# Fitting a minibinder to a bS18 acetyltransferase

The target is a [ribosomal protein bS18]-alanine N-acetyltransferase from Erysipelotrichaceae, or possibly one domain of it. The site runs from a helix across aromatic loops to several strands.

Target sequence: MIRQMIPADLDRICDLETISFKEAWTRDSFEYELSQNPFSHQIVLEEGGLILGYAIFWIMFEQAQLASIAVDPGYRKLGKGWQLLNQAIETAKAEGCELFTLEVRVGNAPARTMYEQRGFTPIHLSKNYYSDGEDALVMGLGI

Starting minibinder, 70 residues: GKKEYYLVLIPYILLGGEYKPVDIVDPDVLKAKEKSEFKKVYERIKARIREKYGDSPDLLIIIRLEVVVR

Backbone model:
Amino acid sequence: MIRQMIPADLDRICDLETISFKEAWTRDSFEYELSQNPFSHQIVLEEGGLILGYAIFWIMFEQAQLASIAVDPGYRKLGKGWQLLNQAIETAKAEGCELFTLEVRVGNAPARTMYEQRGFTPIHLSKNYYSDGEDALVMGLGI
Amino acid sequence: GKKEYYLVLIPYILLGGEYKPVDIVDPDVLKAKEKSEFKKVYERIKARIREKYGDSPDLLIIIRLEVVVR
Repeated sequence: MIRQMIPADLDRICDLETISFKEAWTRDSFEYELSQNPFSHQIVLEEGGLILGYAIFWIMFEQAQLASIAVDPGYRKLGKGWQLLNQAIETAKAEGCELFTLEVRVGNAPARTMYEQRGFTPIHLSKNYYSDGEDALVMGLGI
Repeated sequence: GKKEYYLVLIPYILLGGEYKPVDIVDPDVLKAKEKSEFKKVYERIKARIREKYGDSPDLLIIIRLEVVVR
């Protein structure tokens, strides 16, 4: 079941973020998204009282941007990332967005495959985007 | 640190089947604290980009949210 993220979720969210990313967001960053960023939307996928994944996306007038998405490594390949992504897209469509964008590490083949299967196409290759020098692929989906 | 966020508008022009970014951003313009204030500034900047680069299907304006820590 997908629901809104709440402050009580943050211990678990930070654990998932740390497991999932080389450059993990801090707890302060998640707190900022929940309370201070007027463009931010934050959802969790919860099953049996356990948060298995989350997404943060920004809705900025007629455009949306995926800021972060992660699924517990032990529960990957079970369609949970797809569910979170689709919910973010449906929320953006309901808010009147016309374009949904994201950035992804060029070496993140699982994420790129999911985005391509959802219909995202490349817009631009952003050289040395990440602090370790990896390029980011900017992708977009007309909605 | 105190966080502030900025909306950055990045125009891209489609050339030879590939989008190329062109340079236009003034982050100080987007320091407003409410969505409605951001929208007025956003629409003004978007109009200036379209005036400069034309009203063409080859023009793609992407919004990025930037966070600055102070």

At the start, the binder's first strand lies against target Tyr32, Pro38 and Phe39. Its second helix covers target Phe39, Phe61 and Glu62, its second strand reaches target Ile123 and His124, and its third strand makes backbone hydrogen bonds to target Gln63.

All structures and outcomes here are computed predictions about the interface, not measurements. Each design makes replacements in the template, meaning the best binder so far, and is compared with it.

## The strands and their surroundings

Design 1. Suppose p.Tyr6Arg is present. Does the binder become a poorer one?

Result: No, it is predicted to become a far better one. Neither side chain at this first-strand position makes steady contact with the target, but the neighbours shift. Binder Lys3 gains packing against target Asp28, binder Tyr5 trades packing on target Tyr32 for a backbone hydrogen bond, and binder Leu7 leaves target Phe61. The benefit may be indirect, through the seating of the strand or added positive charge near an acidic site. This design becomes the template.

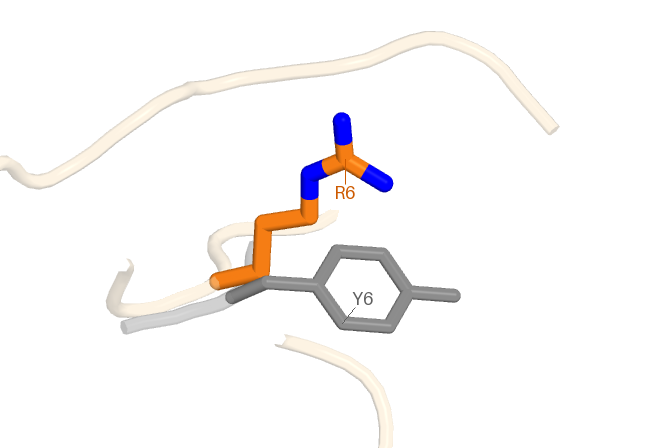
Close-up of p.Tyr6Arg, with the old side chain gray and the new one orange; target residues, blue in other close-ups, are too distant to appear. Throughout, dashed lines are the polar contacts of just the one model drawn; the description keeps to bonds found in a majority of the models.

Design 2. Would p.Glu4Trp hurt how this binder sticks to the target?

Result: Yes, it is predicted to hurt greatly. Both residues at this loop position only graze target Tyr32, so the large ring adds little packing. Binder Lys3 loses target Asp28, binder Tyr5 loses its backbone hydrogen bond, and binder Phe38 loses target Phe61. The bulk may unsettle the neighbouring strand, and the replacement is dropped.

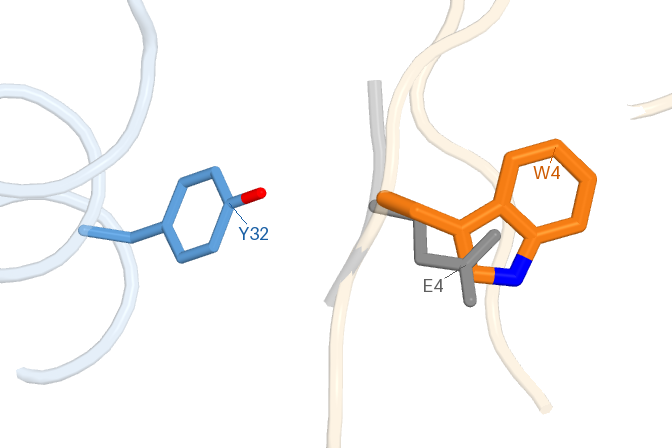
Close-up of p.Glu4Trp beside target Tyr32.

Design 3. Does p.Ile62Tyr sacrifice binding strength?

Result: Yes, much of the predicted strength is sacrificed. On the third strand, isoleucine rests against target Thr101 and Ile123. Tyrosine keeps the former, trades the latter for target Val138 and hydrogen-bonds to target Glu103. Far away, binder Lys3 loses target Asp28 and Tyr32, suggesting that fitting the ring shifts the binder. The template keeps isoleucine.

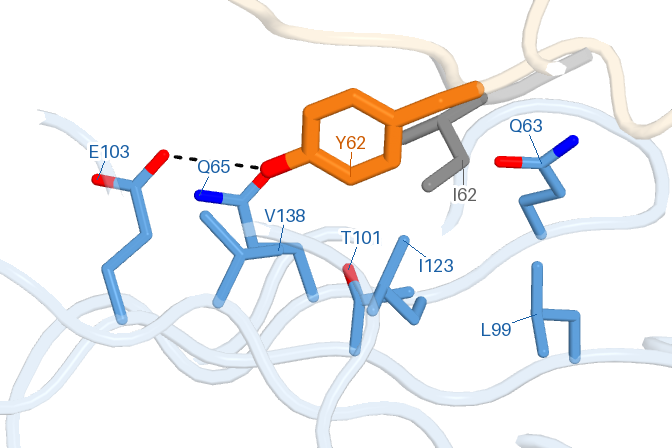
Close-up of p.Ile62Tyr among target residues including Thr101, Glu103, Ile123 and Val138.

Design 4. Suppose p.Tyr19Met and p.Lys35Arg are both present. Is this a poorer binder?

Result: No, it is predicted to be about as good as before. On the second strand, tyrosine touches target Ile123, while flexible methionine also reaches target His124 and Val138 and gains backbone hydrogen bonds. On the second helix, arginine keeps lysine's contact with target Phe39 and hydrogen-bonds to the backbone of target Pro38. Binder Lys3 loses its packing, perhaps offsetting these gains. Neither replacement is kept.

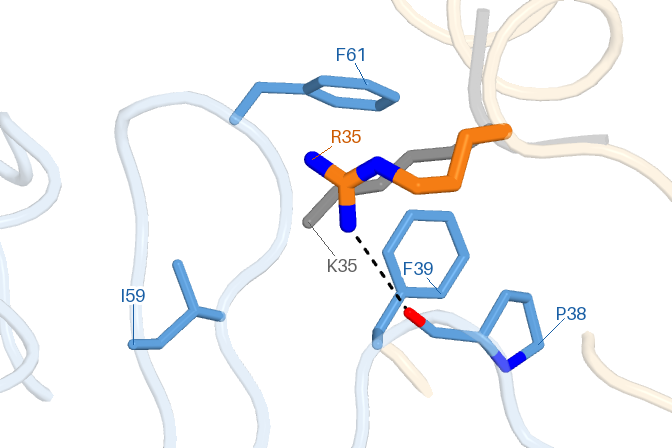
Close-up of p.Lys35Arg with target Pro38, Phe39, Ile59 and Phe61.

Design 5. Would p.Tyr19Leu hurt the binder's hold?

Result: No, the prediction shows no real effect. Leucine exchanges tyrosine's contact with target Ile123 for packing and a backbone hydrogen bond at target His124. Binder Tyr5 takes over from Lys3 at target Asp28 and Ser29. Position 19 seems to accept several largely nonpolar shapes, and tyrosine stays.

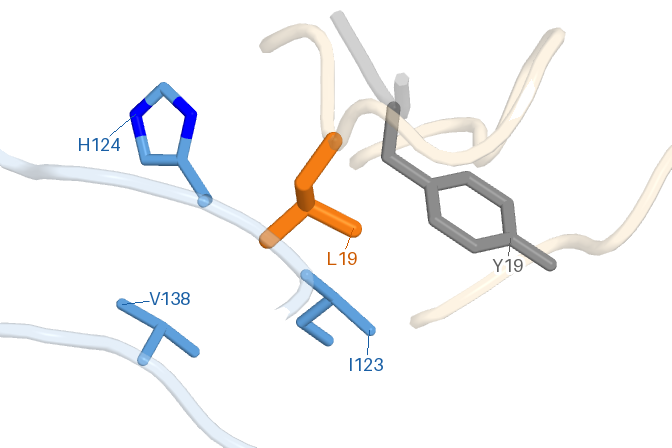
Close-up of p.Tyr19Leu with target Ile123, His124 and Val138, the old binder overlaid on the new pose.

Design 6. Do p.Val8Leu and p.Asp55Asn together sacrifice binding strength?

Result: No, predicted strength is preserved. Position 8 on the first strand and position 55 in a loop have no lasting target contact before or after. These mild changes in size and charge leave the interface as it is, and neither is carried forward.

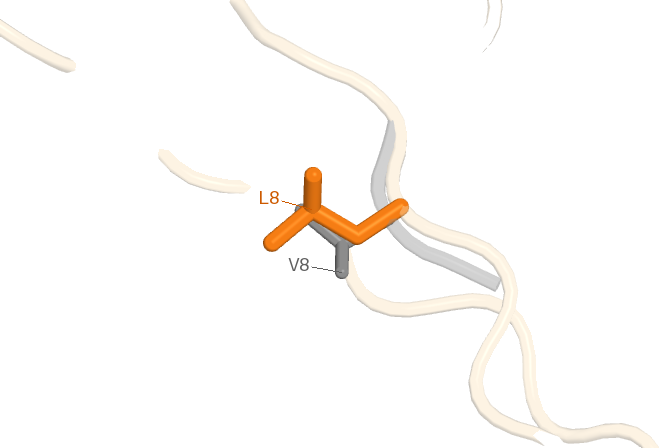
Close-up of p.Val8Leu, with no target residue near enough to draw.

Design 7. Suppose the binder carries p.Lys3Gln. Does it bind more poorly?

Result: No, it is expected to bind about as well. The loop lysine lies against target Asp28, Ser29 and Tyr32 and hydrogen-bonds to the serine. Glutamine retains only the tyrosine contact, which suggests that the lysine's charge and other contacts contribute little. The template is unchanged.

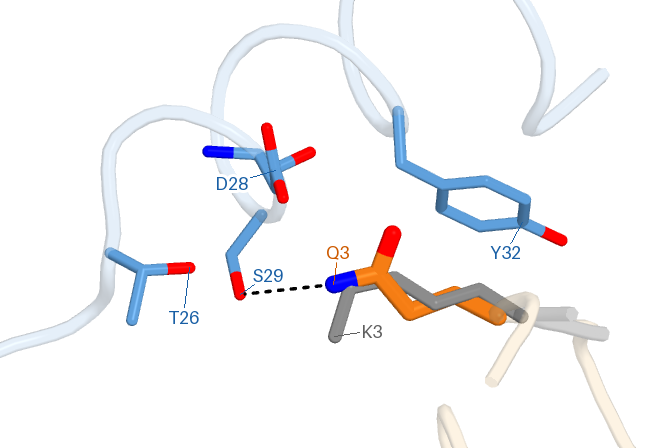
Close-up of p.Lys3Gln with target Thr26, Asp28, Ser29 and Tyr32.

Design 8. Would p.Ile62Thr hurt how the binder sticks?

Result: No, it is predicted to make little difference. Isoleucine's packing against target Thr101 and Ile123 gives way to glancing contact with target Gln63 and Leu99. Threonine is also branched at its beta carbon, a shape that suits strands and may make up for the lost packing. Isoleucine remains.

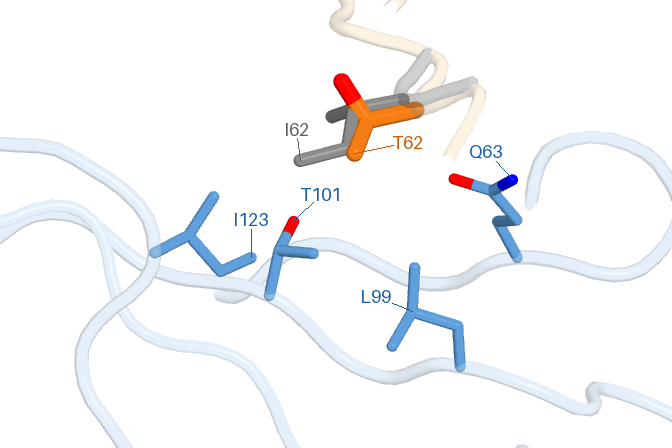
Close-up of p.Ile62Thr with target Gln63, Leu99, Thr101 and Ile123.

## The target's aromatic loops and adjoining helix

Design 9. Does p.Lys39Phe sacrifice binding strength?

Result: Yes, predicted strength falls sharply. Both side chains reach from the second helix to target Phe61, so the local contact does not explain the loss. Elsewhere, binder Tyr5 loses target Pro38 and its backbone hydrogen bond to target Tyr32. Removing a positive charge near target Glu62 may also matter. The template keeps lysine.

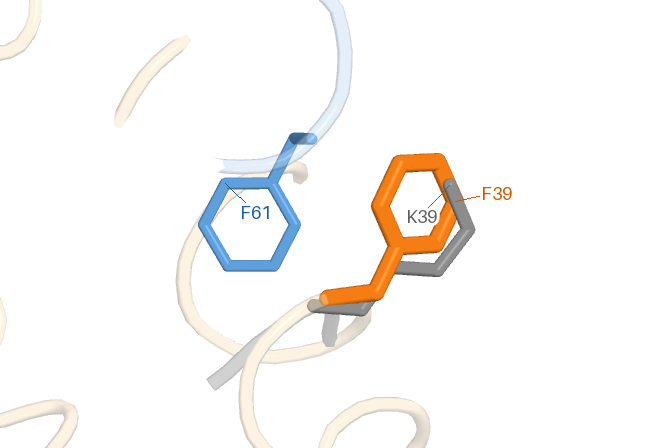
Close-up of p.Lys39Phe beside target Phe61.

Design 10. Suppose p.Leu7Tyr is present. Does the binder become a poorer one?

Result: Yes, it is predicted to be far poorer. Leucine on the first strand sits against target Phe39, whereas tyrosine lies against target Asn37 and Pro38. Binder Lys3 also loses its packing on the target helix. The longer, rigid side chain probably fits badly beside the target's aromatic ring, and it is not adopted.

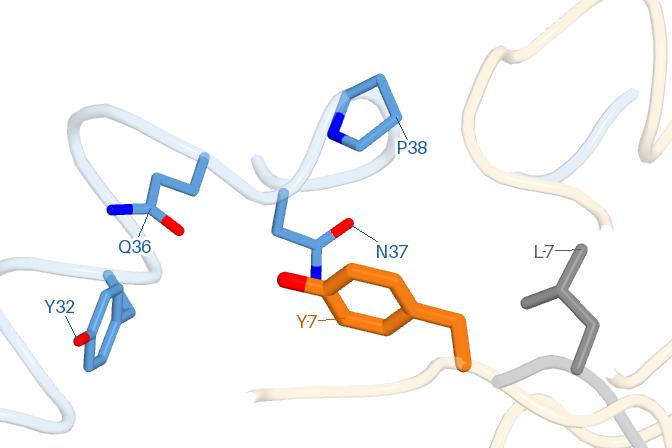
Close-up of p.Leu7Tyr with target Tyr32, Gln36, Asn37 and Pro38, the old binder overlaid on the new pose.

Design 11. Would p.Phe38Tyr with p.Lys39Arg hurt binding?

Result: No, no real effect is expected. At helix position 38, tyrosine preserves phenylalanine's contacts with target Phe39 and Phe61. Arginine, like lysine, leans on target Phe61, and it adds a salt bridge to target Glu62. An exposed salt bridge competes with water, which may explain the lack of gain. Neither replacement is retained.

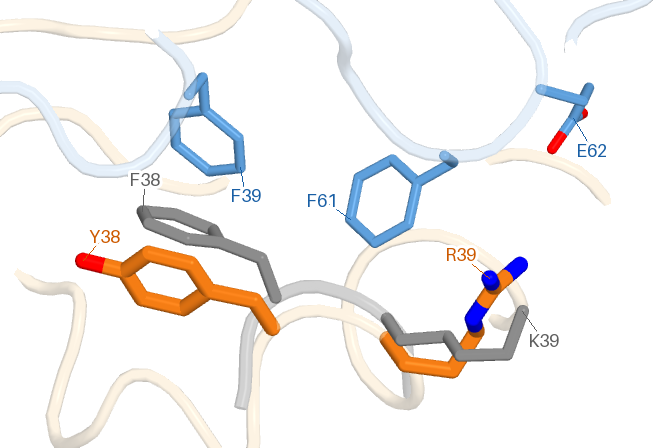
Close-up of p.Phe38Tyr and p.Lys39Arg with target Phe39, Phe61 and Glu62.

Design 12. Do p.Leu7Ala and p.Phe38His sacrifice binding strength?

Result: Yes, predicted strength is sacrificed. Both original residues touch target Phe39. Alanine has no steady target contact, and the more polar histidine keeps only target Phe61. Reduced nonpolar cover over target Phe39 is a plausible cause, although the two effects cannot be separated. The template stands.

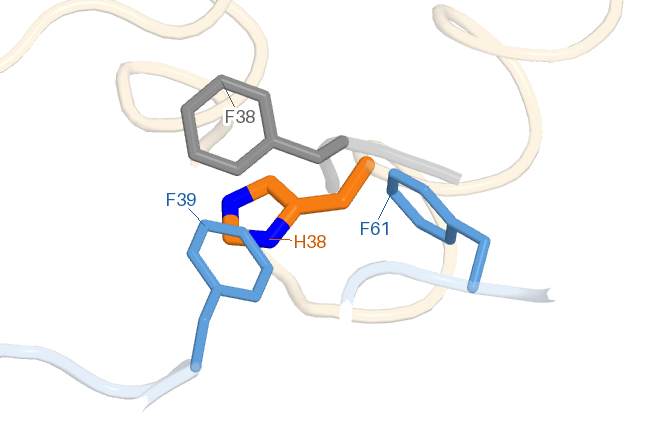
Close-up of p.Phe38His with target Phe39 and Phe61.

Design 13. Suppose p.Tyr5Arg and p.Glu34Arg are present. Is this a poorer binder?

Result: No, it is predicted to be a better one. Binder Tyr5 touches target Pro38 and Phe39 and makes a backbone hydrogen bond to target Tyr32. Arginine instead hydrogen-bonds to target Thr26 and Ser29 and lies against target Asp28 and Tyr32. Binder Lys3 leaves that patch, while binder Leu7 gains target Tyr32, Asn37 and Pro38.

Loop position 34 has no steady target contact in either form. Both replacements make the binder more positive, which may suit this acidic site, but neither can be credited alone. Both enter the template.

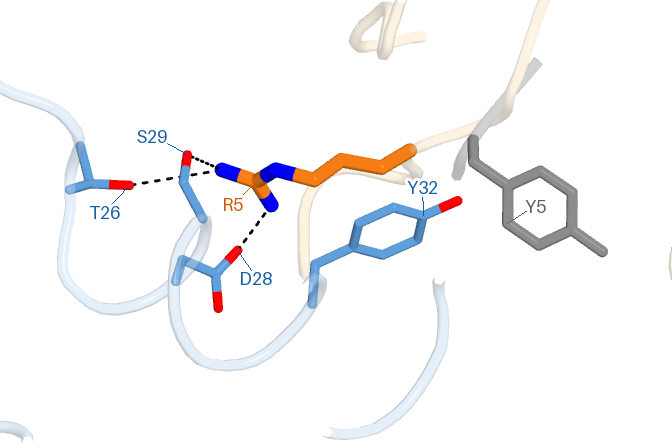
Close-up of p.Tyr5Arg with target Thr26, Asp28, Ser29 and Tyr32, the old binder overlaid on the new pose.

## Around the binder's third strand and second helix

Design 14. Would p.Ile62Ala hurt how the binder sticks?

Result: Yes, it is predicted to hurt. In this template, isoleucine rests on target Leu99. Alanine only brushes target Leu99 and Gln63, and binder Leu14 loses target Ile123. Since threonine is tolerated with similarly light contact, alanine's weaker preference for strands may matter alongside its size. Isoleucine stays.

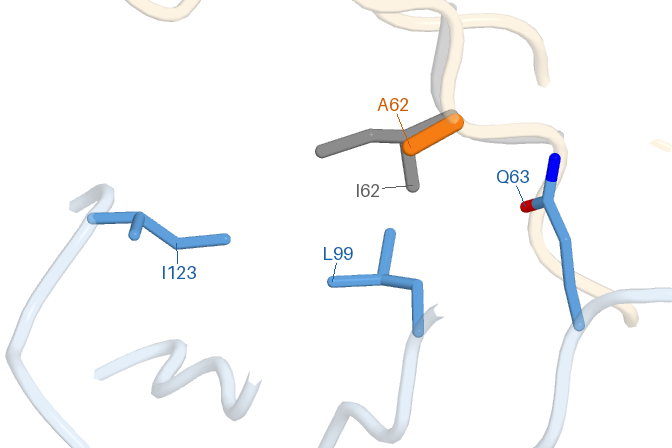
Close-up of p.Ile62Ala with target Gln63, Leu99 and Ile123.

Design 15. Do p.Ile62Leu and p.Arg64Met sacrifice binding strength?

Result: No, computed strength is preserved. Leucine matches isoleucine in size and maintains the contact with target Leu99. Methionine gives up arginine's packing and salt bridge with target Glu103 and settles against target Gln65, which may compensate. Neither replacement goes forward.

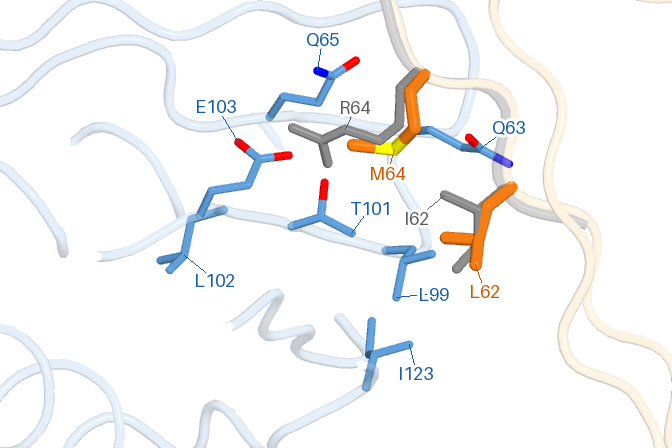
Close-up of p.Arg64Met and p.Ile62Leu among target residues including Gln65, Leu99 and Glu103.

Design 16. Suppose p.Phe38Tyr is the only replacement. Does the binder become poorer?

Result: No, it is predicted to be about as good. Either ring contacts target Phe39 and Phe61, so the aromatic surface appears to do the work, with little contribution from the hydroxyl. The template keeps phenylalanine.

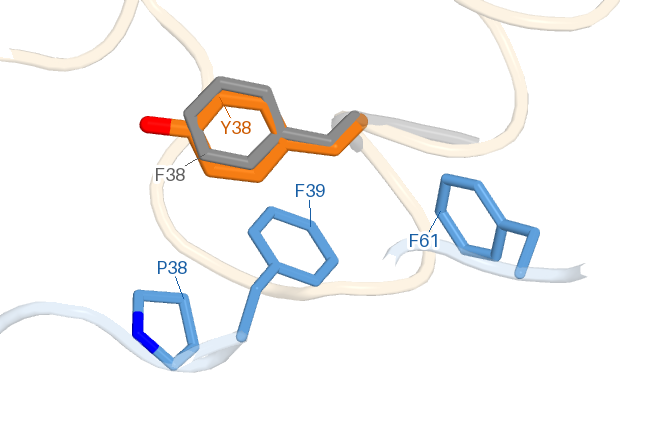
Close-up of p.Phe38Tyr with target Pro38, Phe39 and Phe61.

Design 17. Would p.Lys35Trp with p.Val67Met hurt the binder's hold?

Result: Yes, the predicted harm is large. On the helix, lysine touches target Pro38 and Phe39, while tryptophan touches target Phe39 and Phe61. Binder Phe38 loses target Phe61, perhaps through crowding. On the third strand, methionine keeps valine's contact with target Tyr32 but loses target Trp58. Binder Arg5 also loses its hydrogen bond to target Ser29. Either larger side chain could be responsible, and both are dropped.

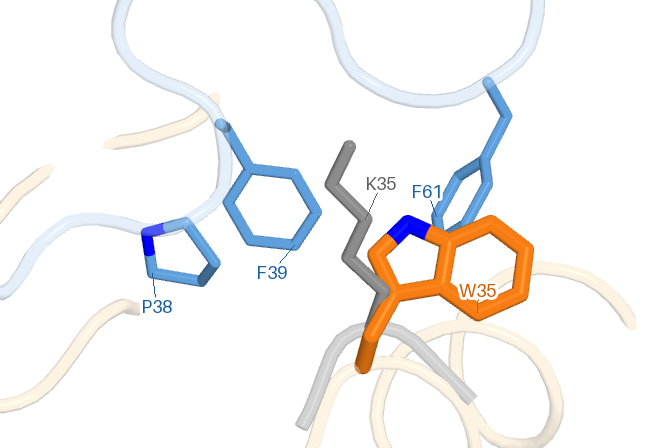
Close-up of p.Lys35Trp with target Pro38, Phe39 and Phe61.

Design 18. Does p.Arg64Met alone sacrifice binding strength?

Result: No, modelled strength holds. The salt bridge to target Glu103 again gives way to packing against target Gln65. With position 62 unchanged, this suggests that a long neutral side chain can stand in for the charged one. Arginine remains in the template.

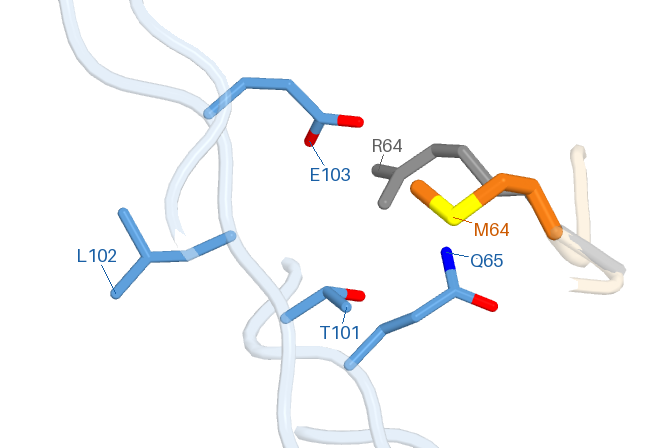
Close-up of p.Arg64Met with target Gln65, Thr101, Leu102 and Glu103.

Design 19. Suppose p.Lys20Ile and p.Tyr53Phe are present. Is this a poorer binder?

Result: No, it is expected to be about as good. Position 20 on the second strand and position 53 on the second helix lack steady target contacts before and after, so their added nonpolar character seems to offer the target nothing. Neither replacement is kept.

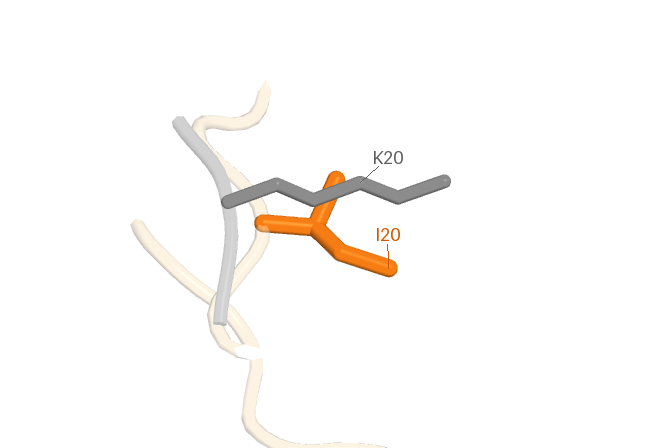
Close-up of p.Lys20Ile, with no target residue near enough to draw.

## The whole interface

Design 13 is the best overall, carrying p.Tyr5Arg, p.Tyr6Arg and p.Glu34Arg. It is predicted to bind far better than the starting design, and its interface is modelled with confidence.

Final sequence: GKKERRLVLIPYILLGGEYKPVDIVDPDVLKAKRKSEFKKVYERIKARIREKYGDSPDLLIIIRLEVVVR

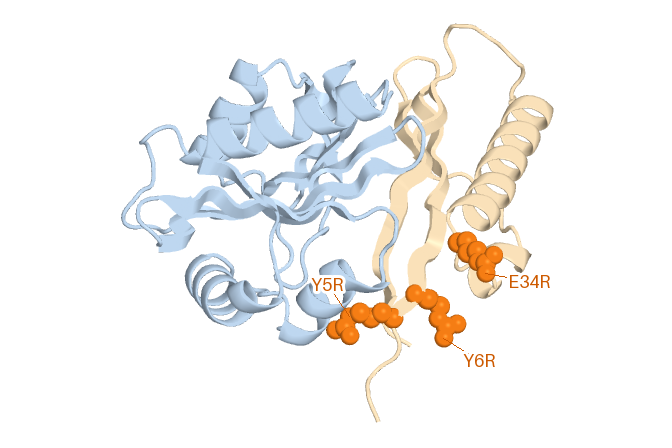
The final complex, with the target pale blue, the binder pale orange and side chains that differ from the start as orange spheres.

The predictions favor a binder that covers target Phe39 and Phe61 with well-fitting nonpolar groups: leucine at position 7 and phenylalanine or tyrosine at 38, flanked by lysine or arginine at 35 and 39. Beside this patch, binder Tyr42 and Lys46 give target Glu62 a hydrogen bond and a salt bridge, though neither is tested by replacement.

The favored third strand makes backbone hydrogen bonds to target Gln63 and Gln65, while binder Ile63, Leu65 and Val67 cover target Met60 and Trp58. Position 62 suits a medium, branched side chain, and position 64 accepts arginine or methionine. Toward the target helix, the predictions favor arginine at 6, apparently acting indirectly, and arginine at 5 together with arginine at 34.

They argue against tryptophan at 4, tyrosine at 7 or 62, phenylalanine at 39 and alanine at 62, as well as shrinking 7 and 38 together or enlarging 35 and 67 together. Extra bulk or a new hydrogen bond is no guarantee of better predicted binding, so judge each replacement by what happens across the whole interface.